# Mutational analysis of a nanobody designed against a DUF2188 domain-containing protein

The target was a DUF2188 domain-containing protein.

Target sequence: MTNKRVVQQRDDGDWEVRKPGSDRASSVTPTQAEGIDRARDILANDGGGELQVRGKNGQIRAQDTIAPGNDPRSSKG

Starting nanobody, numbered sequentially along the chain: EVQLVESGGGLVQAGGSLRLFCAASGFTFSDYNMAWLRQAPGKRREWVAMIMSSGSKLYADSVKDRFTISRDNAKNTVSLQMNSLKPEDTAIYFCAAGKGEPEFDADEYKHWGQGTQVTVSS

Predicted starting complex, target first:
């Protein structure tokens, strides 16, 4: 299965990051730019995958393939 | 004054590679989303790729997995690595800059370079 997140606008004007087929958004953000950055982080932490960005009308505008993140958010102690 | 200067264009055979560069000045480069757009003969200028101020990269479907955008905030440059080139990639390639939300329509950009020609022969 391809790991994928879609950034798309919600009816209330906020943006969401959603895994296709999921009943719930992975994240909700006030702007498209924030949604894109959040989706990138989610995908990197979830083993990499495909980012799709949709415009306000639902059209696919952009894509990227996200490599798995090596994010050692190790303790700061 | 904002200046964007593209370079690296040329003639290449189908399947080949080219790397484009854009040198920017006159603005706080790290605050801007940087984009490549292209205009084929007889066609409208179309968006190709963007690297956001955050570093996030975005691509049009037609170039995904073949083109890679990068930026160097220390040198105020953006580059576009173009691999597996096809004749339909033939166009003048333009560097553009925008601040804030990503823009995917050519009409939304106000700062442009003069362009660099890429020609892909079959």
């Amino acid at each position: 299965m391809t790991n994928k997140r879609v950034v798309q606008q919600r009816d209330d004007g906020d943006w969401e990051v959603r895994k296709p087929g999921s009943d719930r958004a992975s994240s909700v953000t006030p702007t498209q730019a924030e949604g894109i950055d959040r989706a990138r982080d989610i995908l990197a932490n979830d083993g990499g995958g495909e980012l799709q960005v949709r415009g306000k009308n639902g059209q696919i505008r952009a894509q990227d393939t996200i490599a798995p993140g090596n994010d050692p958010r190790s303790s700061k102690g | 004054e904002v200046q964007l200067v593209e370079s690296g264009g040329g003639l290449v055979q189908a399947g080949g590679s080219l790397r484009l560069f854009c040198a920017a000045s006159g603005f706080t480069f790290s605050d801007y989303n940087m984009a490549w757009l292209r205009q084929a003969p007889g066609k409208r200028r179309e968006w190709v790729a963007m690297i956001m101020s955050s570093g996030s990269k975005l691509y049009a479907d037609s170039v995904k997995d073949r083109f890679t955008i990068s930026r160097d905030n220390a040198k105020n440059t953006v580059s576009l690595q173009m691999n597996s080139l096809k004749p339909e990639d033939t166009a003048i390639y333009f560097c553009a800059a925008g601040k804030g939300e990503p823009e995917f329509d050519a009409d939304e950009y106000k700062h442009w370079g003069q362009g660099t020609q890429v020609t892909v022969s079959s």

All structures were computed models of the nanobody with its target, so every binding outcome is a prediction rather than a measurement.

## 1. S56A and Y59R

The first mutant changed two residues in the nanobody's CDR2. S56 had hydrogen-bonded to target D37 and R40, while Y59 had shared a backbone-to-backbone hydrogen bond with target Q63 and rested against D64. The pair was predicted to diminish binding and was dropped. The mutant could not be placed reliably on the target, so its contacts were unknown. Losing the serine hydroxyl, the aromatic ring or both may have been responsible.

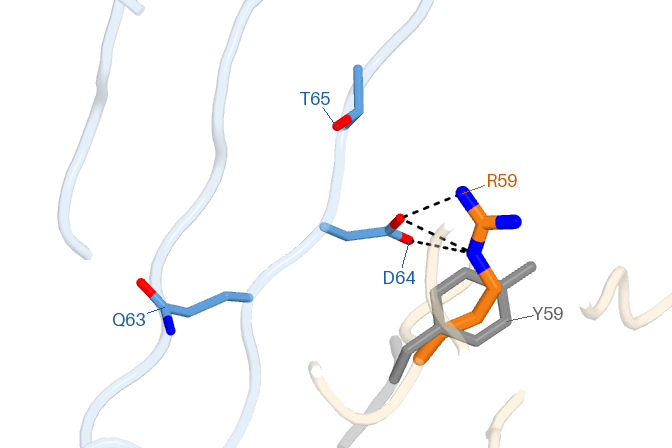
Y59R near target Q63, D64 and T65, with the old side chain in gray, the new one in orange and target residues in blue. Throughout, dashed lines are the polar contacts of just the one model drawn; only those that persist from model to model count as bonds in the text.

## 2. L58I, Y59H and F104Y

Nanobody L58 had packed against target I36 and A62, and Y59 against D64. In CDR3, F104 had touched target V53, R61 and A62, with a backbone hydrogen bond to R61. Changing all three was predicted to be highly deleterious. No dependable model of the complex emerged, and the effects of branching at 58, a smaller ring at 59 and an added hydroxyl at 104 could not be separated.

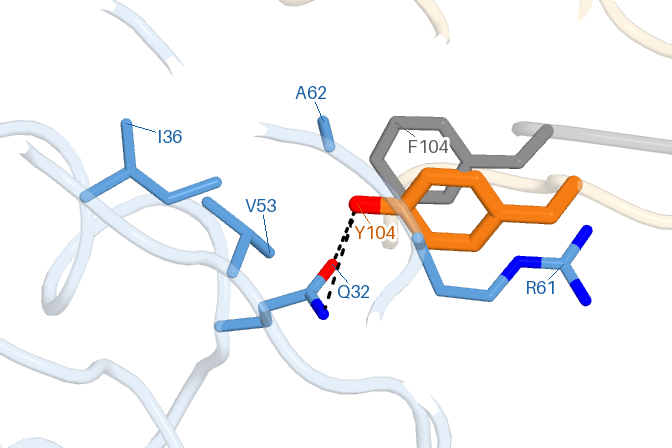
F104Y with target Q32, V53, R61 and A62.

## 3. S56L

Leucine replaced nanobody S56, the hydrogen-bonding partner of D37 and R40 on the target helix. This mutation alone was predicted to diminish binding sharply. The resulting geometry was uncertain, but leucine is bulkier than serine and its side chain cannot form hydrogen bonds, so it probably suited this charged surface poorly.

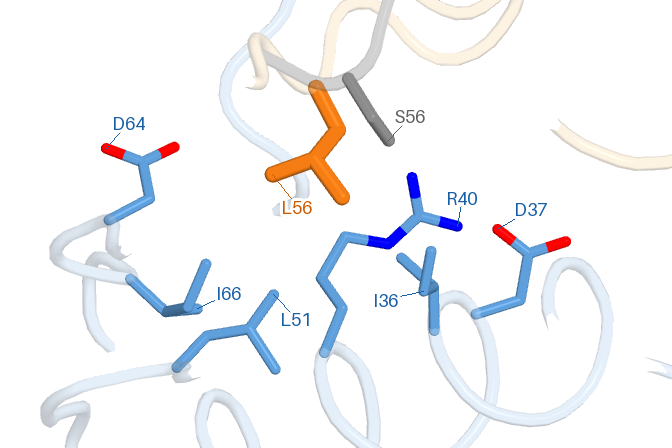
S56L with target I36, D37 and R40.

## 4. S54T, Y59H and F104L

Nanobody S54 had hydrogen-bonded to target D37, Y59 had lain along Q63 and D64, and F104 had covered V53, R61 and A62. The triple mutant was predicted to be severely damaging, and its contacts could not be assigned. Threonine kept a hydroxyl but added a methyl group that may have crowded the helix. Giving up the six-membered rings at 59 and 104 could also have cost packing.

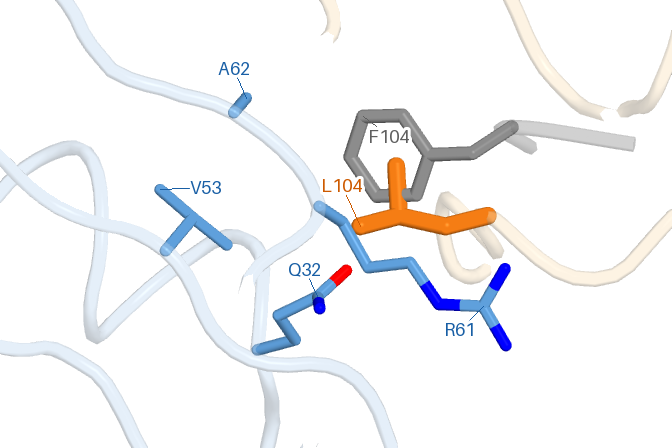
F104L beside target Q32, V53, R61 and A62.

## 5. S54T, S56V and K57T

Three CDR2 positions received β-branched side chains. S54 and S56 had both hydrogen-bonded to target D37, and S56 also to R40, whereas K57 had only grazed R40 and D64. Together the mutations were predicted to diminish binding greatly. No trustworthy arrangement was found. Valine, like leucine earlier, replaced the hydroxyl at 56 with nonpolar bulk, a plausible cause that this mutant did not isolate.

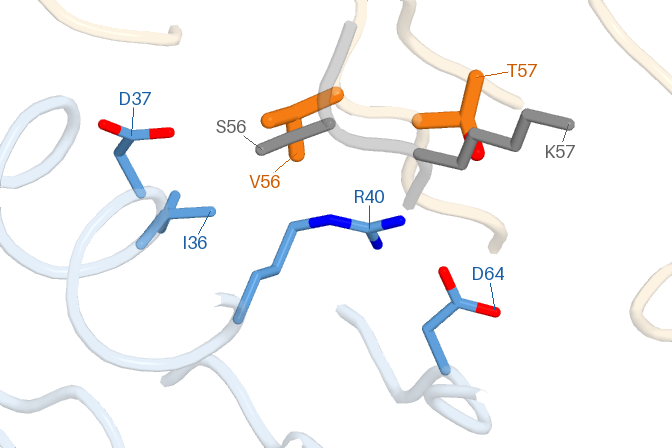
S56V and K57T near target I36, D37, R40 and D64.

## 6. S56D, L58S and Y59M

Nanobody S56 had engaged target D37 and R40, L58 had bridged I36 in the helix and A62 in a strand, and Y59 had contacted Q63 and D64. Their replacement was predicted to be strongly deleterious. With no reliable complex to inspect, the reasons were conjectural: aspartate may have been repelled by target D37, and serine was probably too small and polar to reproduce the leucine's packing.

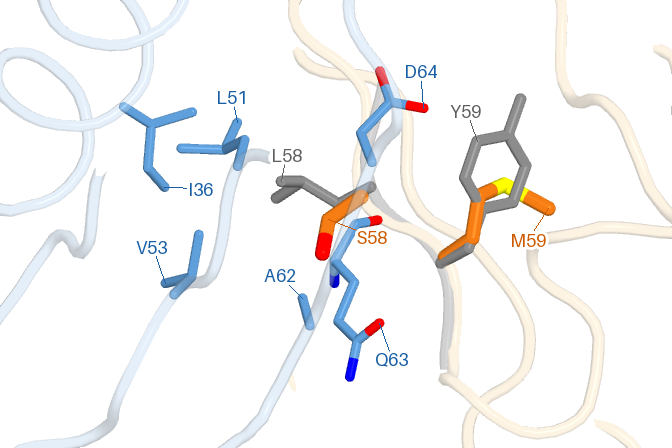
L58S and Y59M, overlaid on the earlier design's pose, with target I36, A62, Q63 and D64.

## 7. M52H

M52 in CDR2 had lain against A33 and I36 of the target helix. Histidine at this position was predicted to be very damaging, and the modeling gave no settled binding mode. A flexible, nonpolar methionine can adapt to such a hydrophobic patch, which a rigid, polar imidazole ring probably could not do.

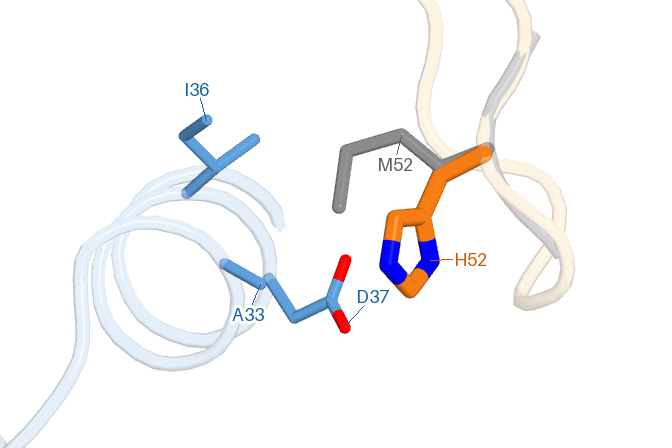
M52H, superimposed on the earlier design's pose, with target A33, I36 and D37.

## 8. E101D and F104L

In CDR3, E101 had touched target T31 and Q32 and hydrogen-bonded to the backbone of Q32 and A33, at the start of the helix. F104 had packed against target V53, R61 and A62. The two mutations were predicted to diminish binding substantially, and the new contacts remained undefined. Either the shorter acid or the missing ring could have mattered, although F104L had now appeared in two poorly performing mutants.

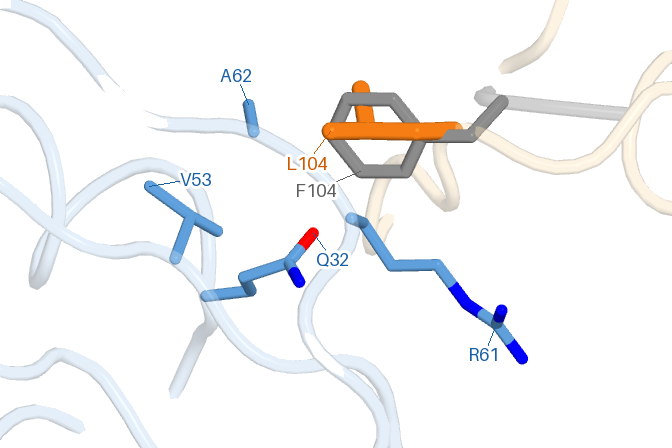
F104L among target Q32, V53, R61 and A62.

## 9. P102E and F104V

Nanobody P102 had sat against target Q32 and A33, and F104 against V53, R61 and A62. This mutant was predicted to be deleterious, leaving the starting sequence as the best design so far. Its position on the target was unresolved. Removing proline may have loosened CDR3, and valine offered less packing surface than phenylalanine.

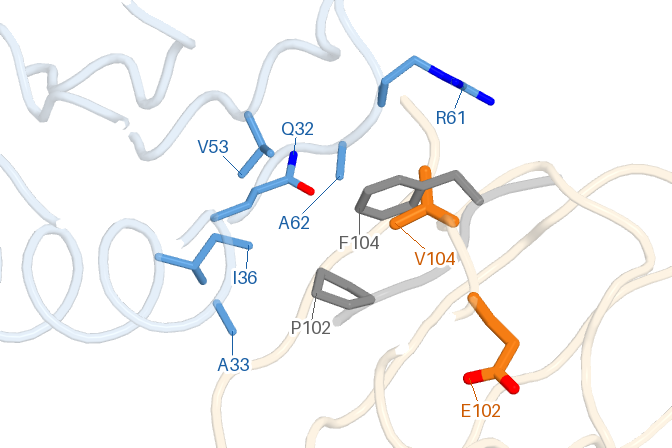
P102E and F104V, overlaid on the earlier design's pose, with target Q32, A33, V53, R61 and A62.

## 10. K57T, Y59F and E101D

Nanobody K57 had made only glancing contact with target R40 and D64, Y59 had adjoined Q63 and D64, and E101 had met T31, Q32 and A33. The combination was predicted to boost binding greatly, and all three mutations were carried forward in the best design so far.

T57 hydrogen-bonded to target D64 and, through its backbone, to R40. F59 preserved the tyrosine's contacts, suggesting that the hydroxyl was dispensable. D101 no longer touched target T31 but kept the bonds to the Q32 and A33 backbone, and nanobody P102 gained contact with target I36. The added bonds and a closer CDR3 fit may both have helped, though no mutation could be credited alone. In hindsight, S56V or S54T in mutant 5 and F104L in mutant 8 became the likelier culprits.

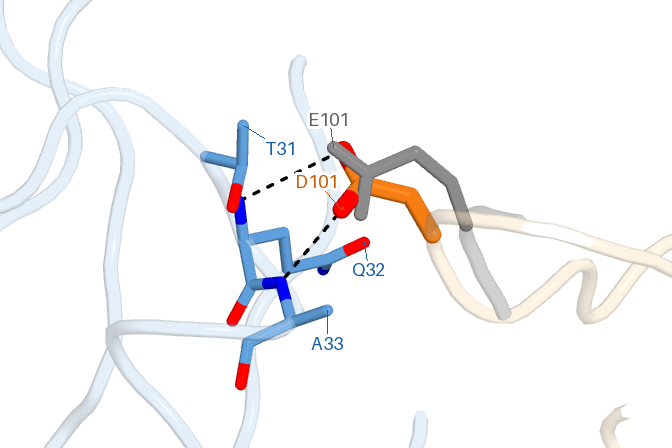
E101D with target T31, Q32 and A33.

## 11. M52L and T57P

Nanobody M52 had contacted target A33 and I36, and the newly installed T57 had bonded to R40 and D64. Replacing both was predicted to be highly damaging. L52 reached only I36, while P57 leaned on R40 and made neither hydrogen bond. Proline lacks both a hydroxyl and a backbone NH, so lost polar contacts, perhaps with reduced packing at 52, offered a likely explanation.

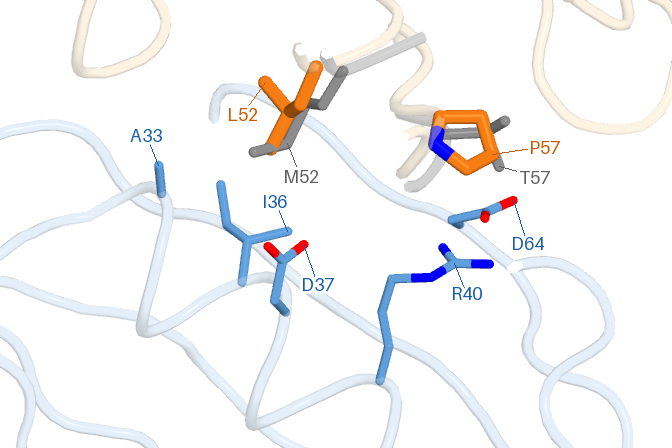
M52L and T57P near target A33, I36, R40 and D64.

## 12. S56K

In the best design so far, nanobody S56 hydrogen-bonded to target D37. Lysine in its place was predicted to diminish binding severely, and no credible complex was obtained. Although lysine could in principle pair with D37, it fared poorly just as leucine had, suggesting that small size mattered more here than complementary charge.

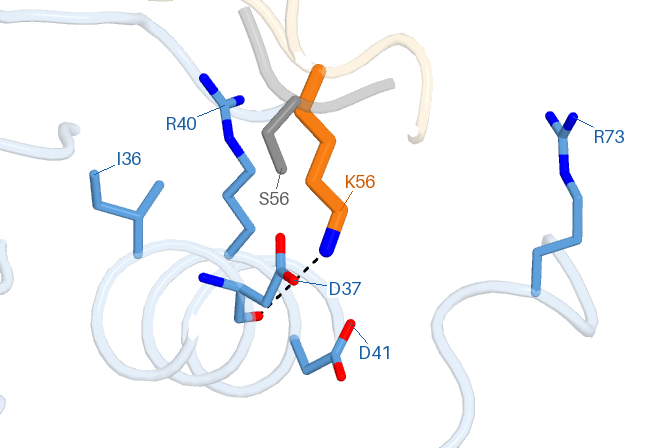
S56K with target D37, R40, D41 and R73.

## 13. S56E, T57I and F59N

Within CDR2, S56 had bonded to target D37, T57 to R40 and D64, and the F59 backbone to Q63, with F59 also packing against D64. This set was predicted to be strongly deleterious. Its interface could not be defined, but each mutation carried a possible cost: glutamate lengthened position 56, isoleucine removed the hydroxyl at 57, and asparagine removed the ring at 59.

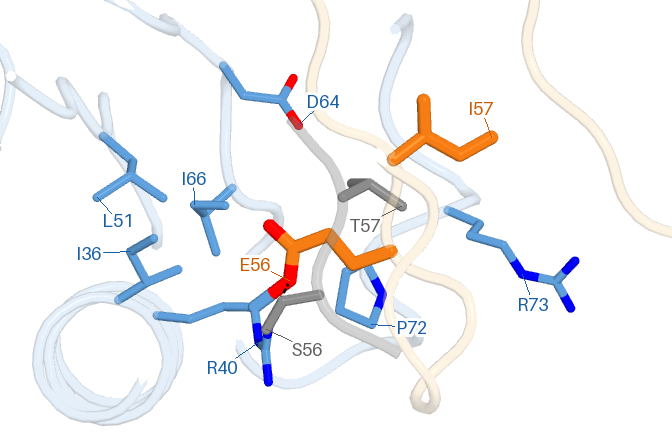
S56E and T57I near target I36, R40, L51 and D64.

## 14. F104Y and D107E

In CDR3, F104 had rested on target V53, R61 and A62, whereas D107 had no persistent partner on the target. The pair was predicted to be beneficial, and both mutations joined the best design so far.

Y104 lost contact with V53, retained its interactions with R61 and A62, and gained packing and a hydrogen bond with target Q32. E107 still made no lasting contact. Tyrosine, which adds a polar group while keeping the ring, was therefore the likelier contributor, although it was not tested alone. Its presence in mutant 2 suggested that the loss there came from L58I, Y59H or the different sequence background.

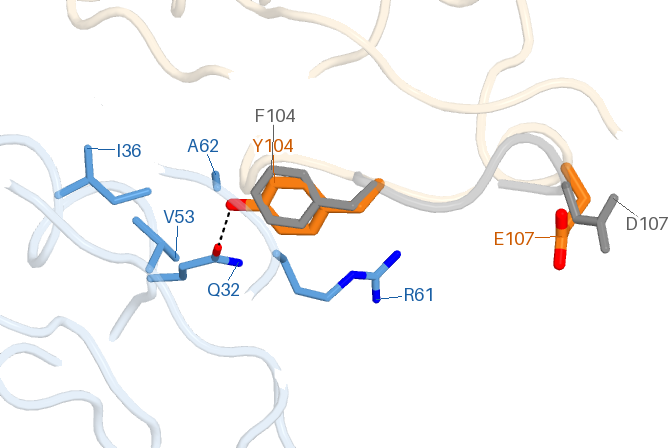
F104Y and D107E, with target Q32, V53, R61 and A62.

## 15. S56E, L58V and F59T

Nanobody S56 now hydrogen-bonded to target D37 and R40 and also packed against R40. L58 spanned target I36 and A62, and F59 lay along Q63 and D64. Mutating the three was predicted to be very damaging, with no well-defined placement on the target. Glutamate may have crowded the helix or repelled D37, while the smaller valine and threonine may have left gaps.

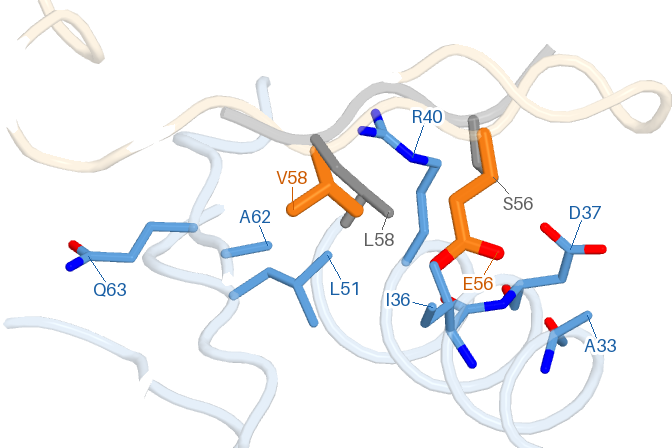
S56E and L58V, superimposed on the earlier design's pose, with target I36, D37, R40 and A62.

## 16. G55A

Alanine replaced G55, a CDR2 residue with no consistent target contact. The mutation was predicted to be advantageous and was kept in the best design so far. A55 formed no stable contact either, so the contacts did not explain the gain. One possibility is that alanine, being less flexible than glycine, steadied the loop between S54 and S56.

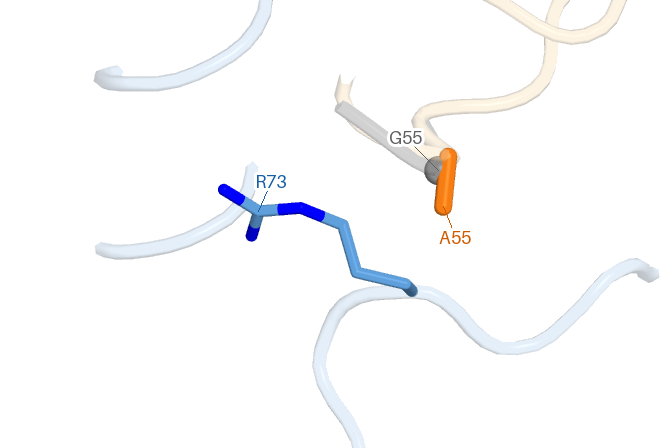
G55A with target R73.

## 17. L58I, F59L and D105E

Nanobody L58 had touched target I36 and A62, F59 had contacted Q63 and D64, and D105 in CDR3 had formed a salt bridge with R61. These mutations were predicted to diminish binding sharply and were not kept. The new contacts could not be determined. Because hydrophobicity and charge were conserved, side-chain shape or reach probably mattered at one or more of the positions.

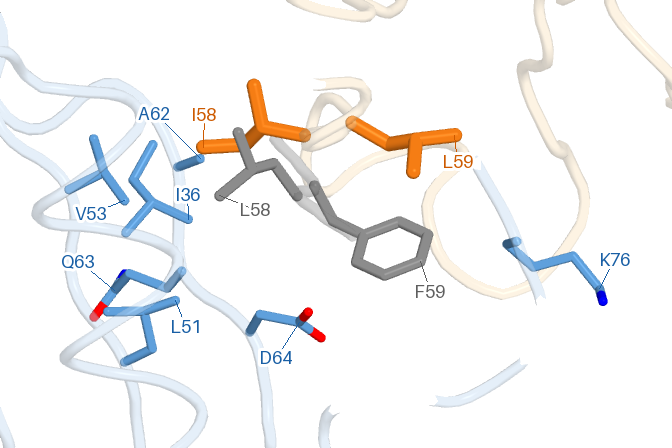
L58I and F59L near target I36, A62, Q63 and D64.

## The final design and the target's preferences

Mutant 16 was the best overall. It carried G55A, K57T, Y59F, E101D, F104Y and D107E, which together were predicted to boost binding greatly over the start, and its interface was modeled with confidence.

Final sequence: EVQLVESGGGLVQAGGSLRLFCAASGFTFSDYNMAWLRQAPGKRREWVAMIMSSASTLFADSVKDRFTISRDNAKNTVSLQMNSLKPEDTAIYFCAAGKGDPEYDAEEYKHWGQGTQVTVSS

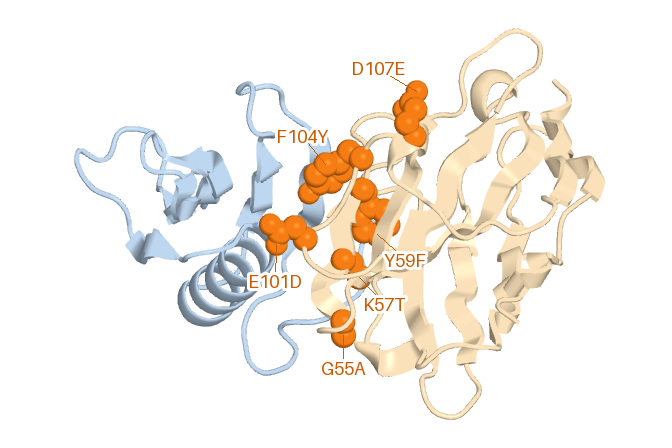
The final complex, with the target in pale blue, the nanobody in pale orange and side chains that differ from the start as orange spheres.

The predictions favored a binder that engaged both the target helix and the strand running from R61 to T65. Against the helix, they favored a flexible, nonpolar methionine at nanobody position 52 and small hydroxyl-bearing serines at 54 and 56 for target D37, with alanine between them. Nanobody D101 and P102 met the start of the helix, supplying hydrogen bonds and compact packing.

Three nanobody residues linked helix and strand: a hydrogen-bonding threonine at 57, a hydrophobic leucine at 58 and an aromatic residue at 104, preferably tyrosine. Along the strand, the favored design paired the backbone of an aromatic F59 with target Q63 and an acidic D105 with target R61. Nanobody framework residues W47, D61, K64 and D65 added contacts, including a salt bridge from K64 to target E50, but were never varied.

The clearest changes to avoid, each tested alone, were leucine or lysine at 56 and histidine at 52. Every mutant that replaced S56 or L58, put proline or isoleucine at 57, or moved beyond phenylalanine and tyrosine at 59 or 104 was also predicted to diminish binding, although most of that evidence came from combined mutations.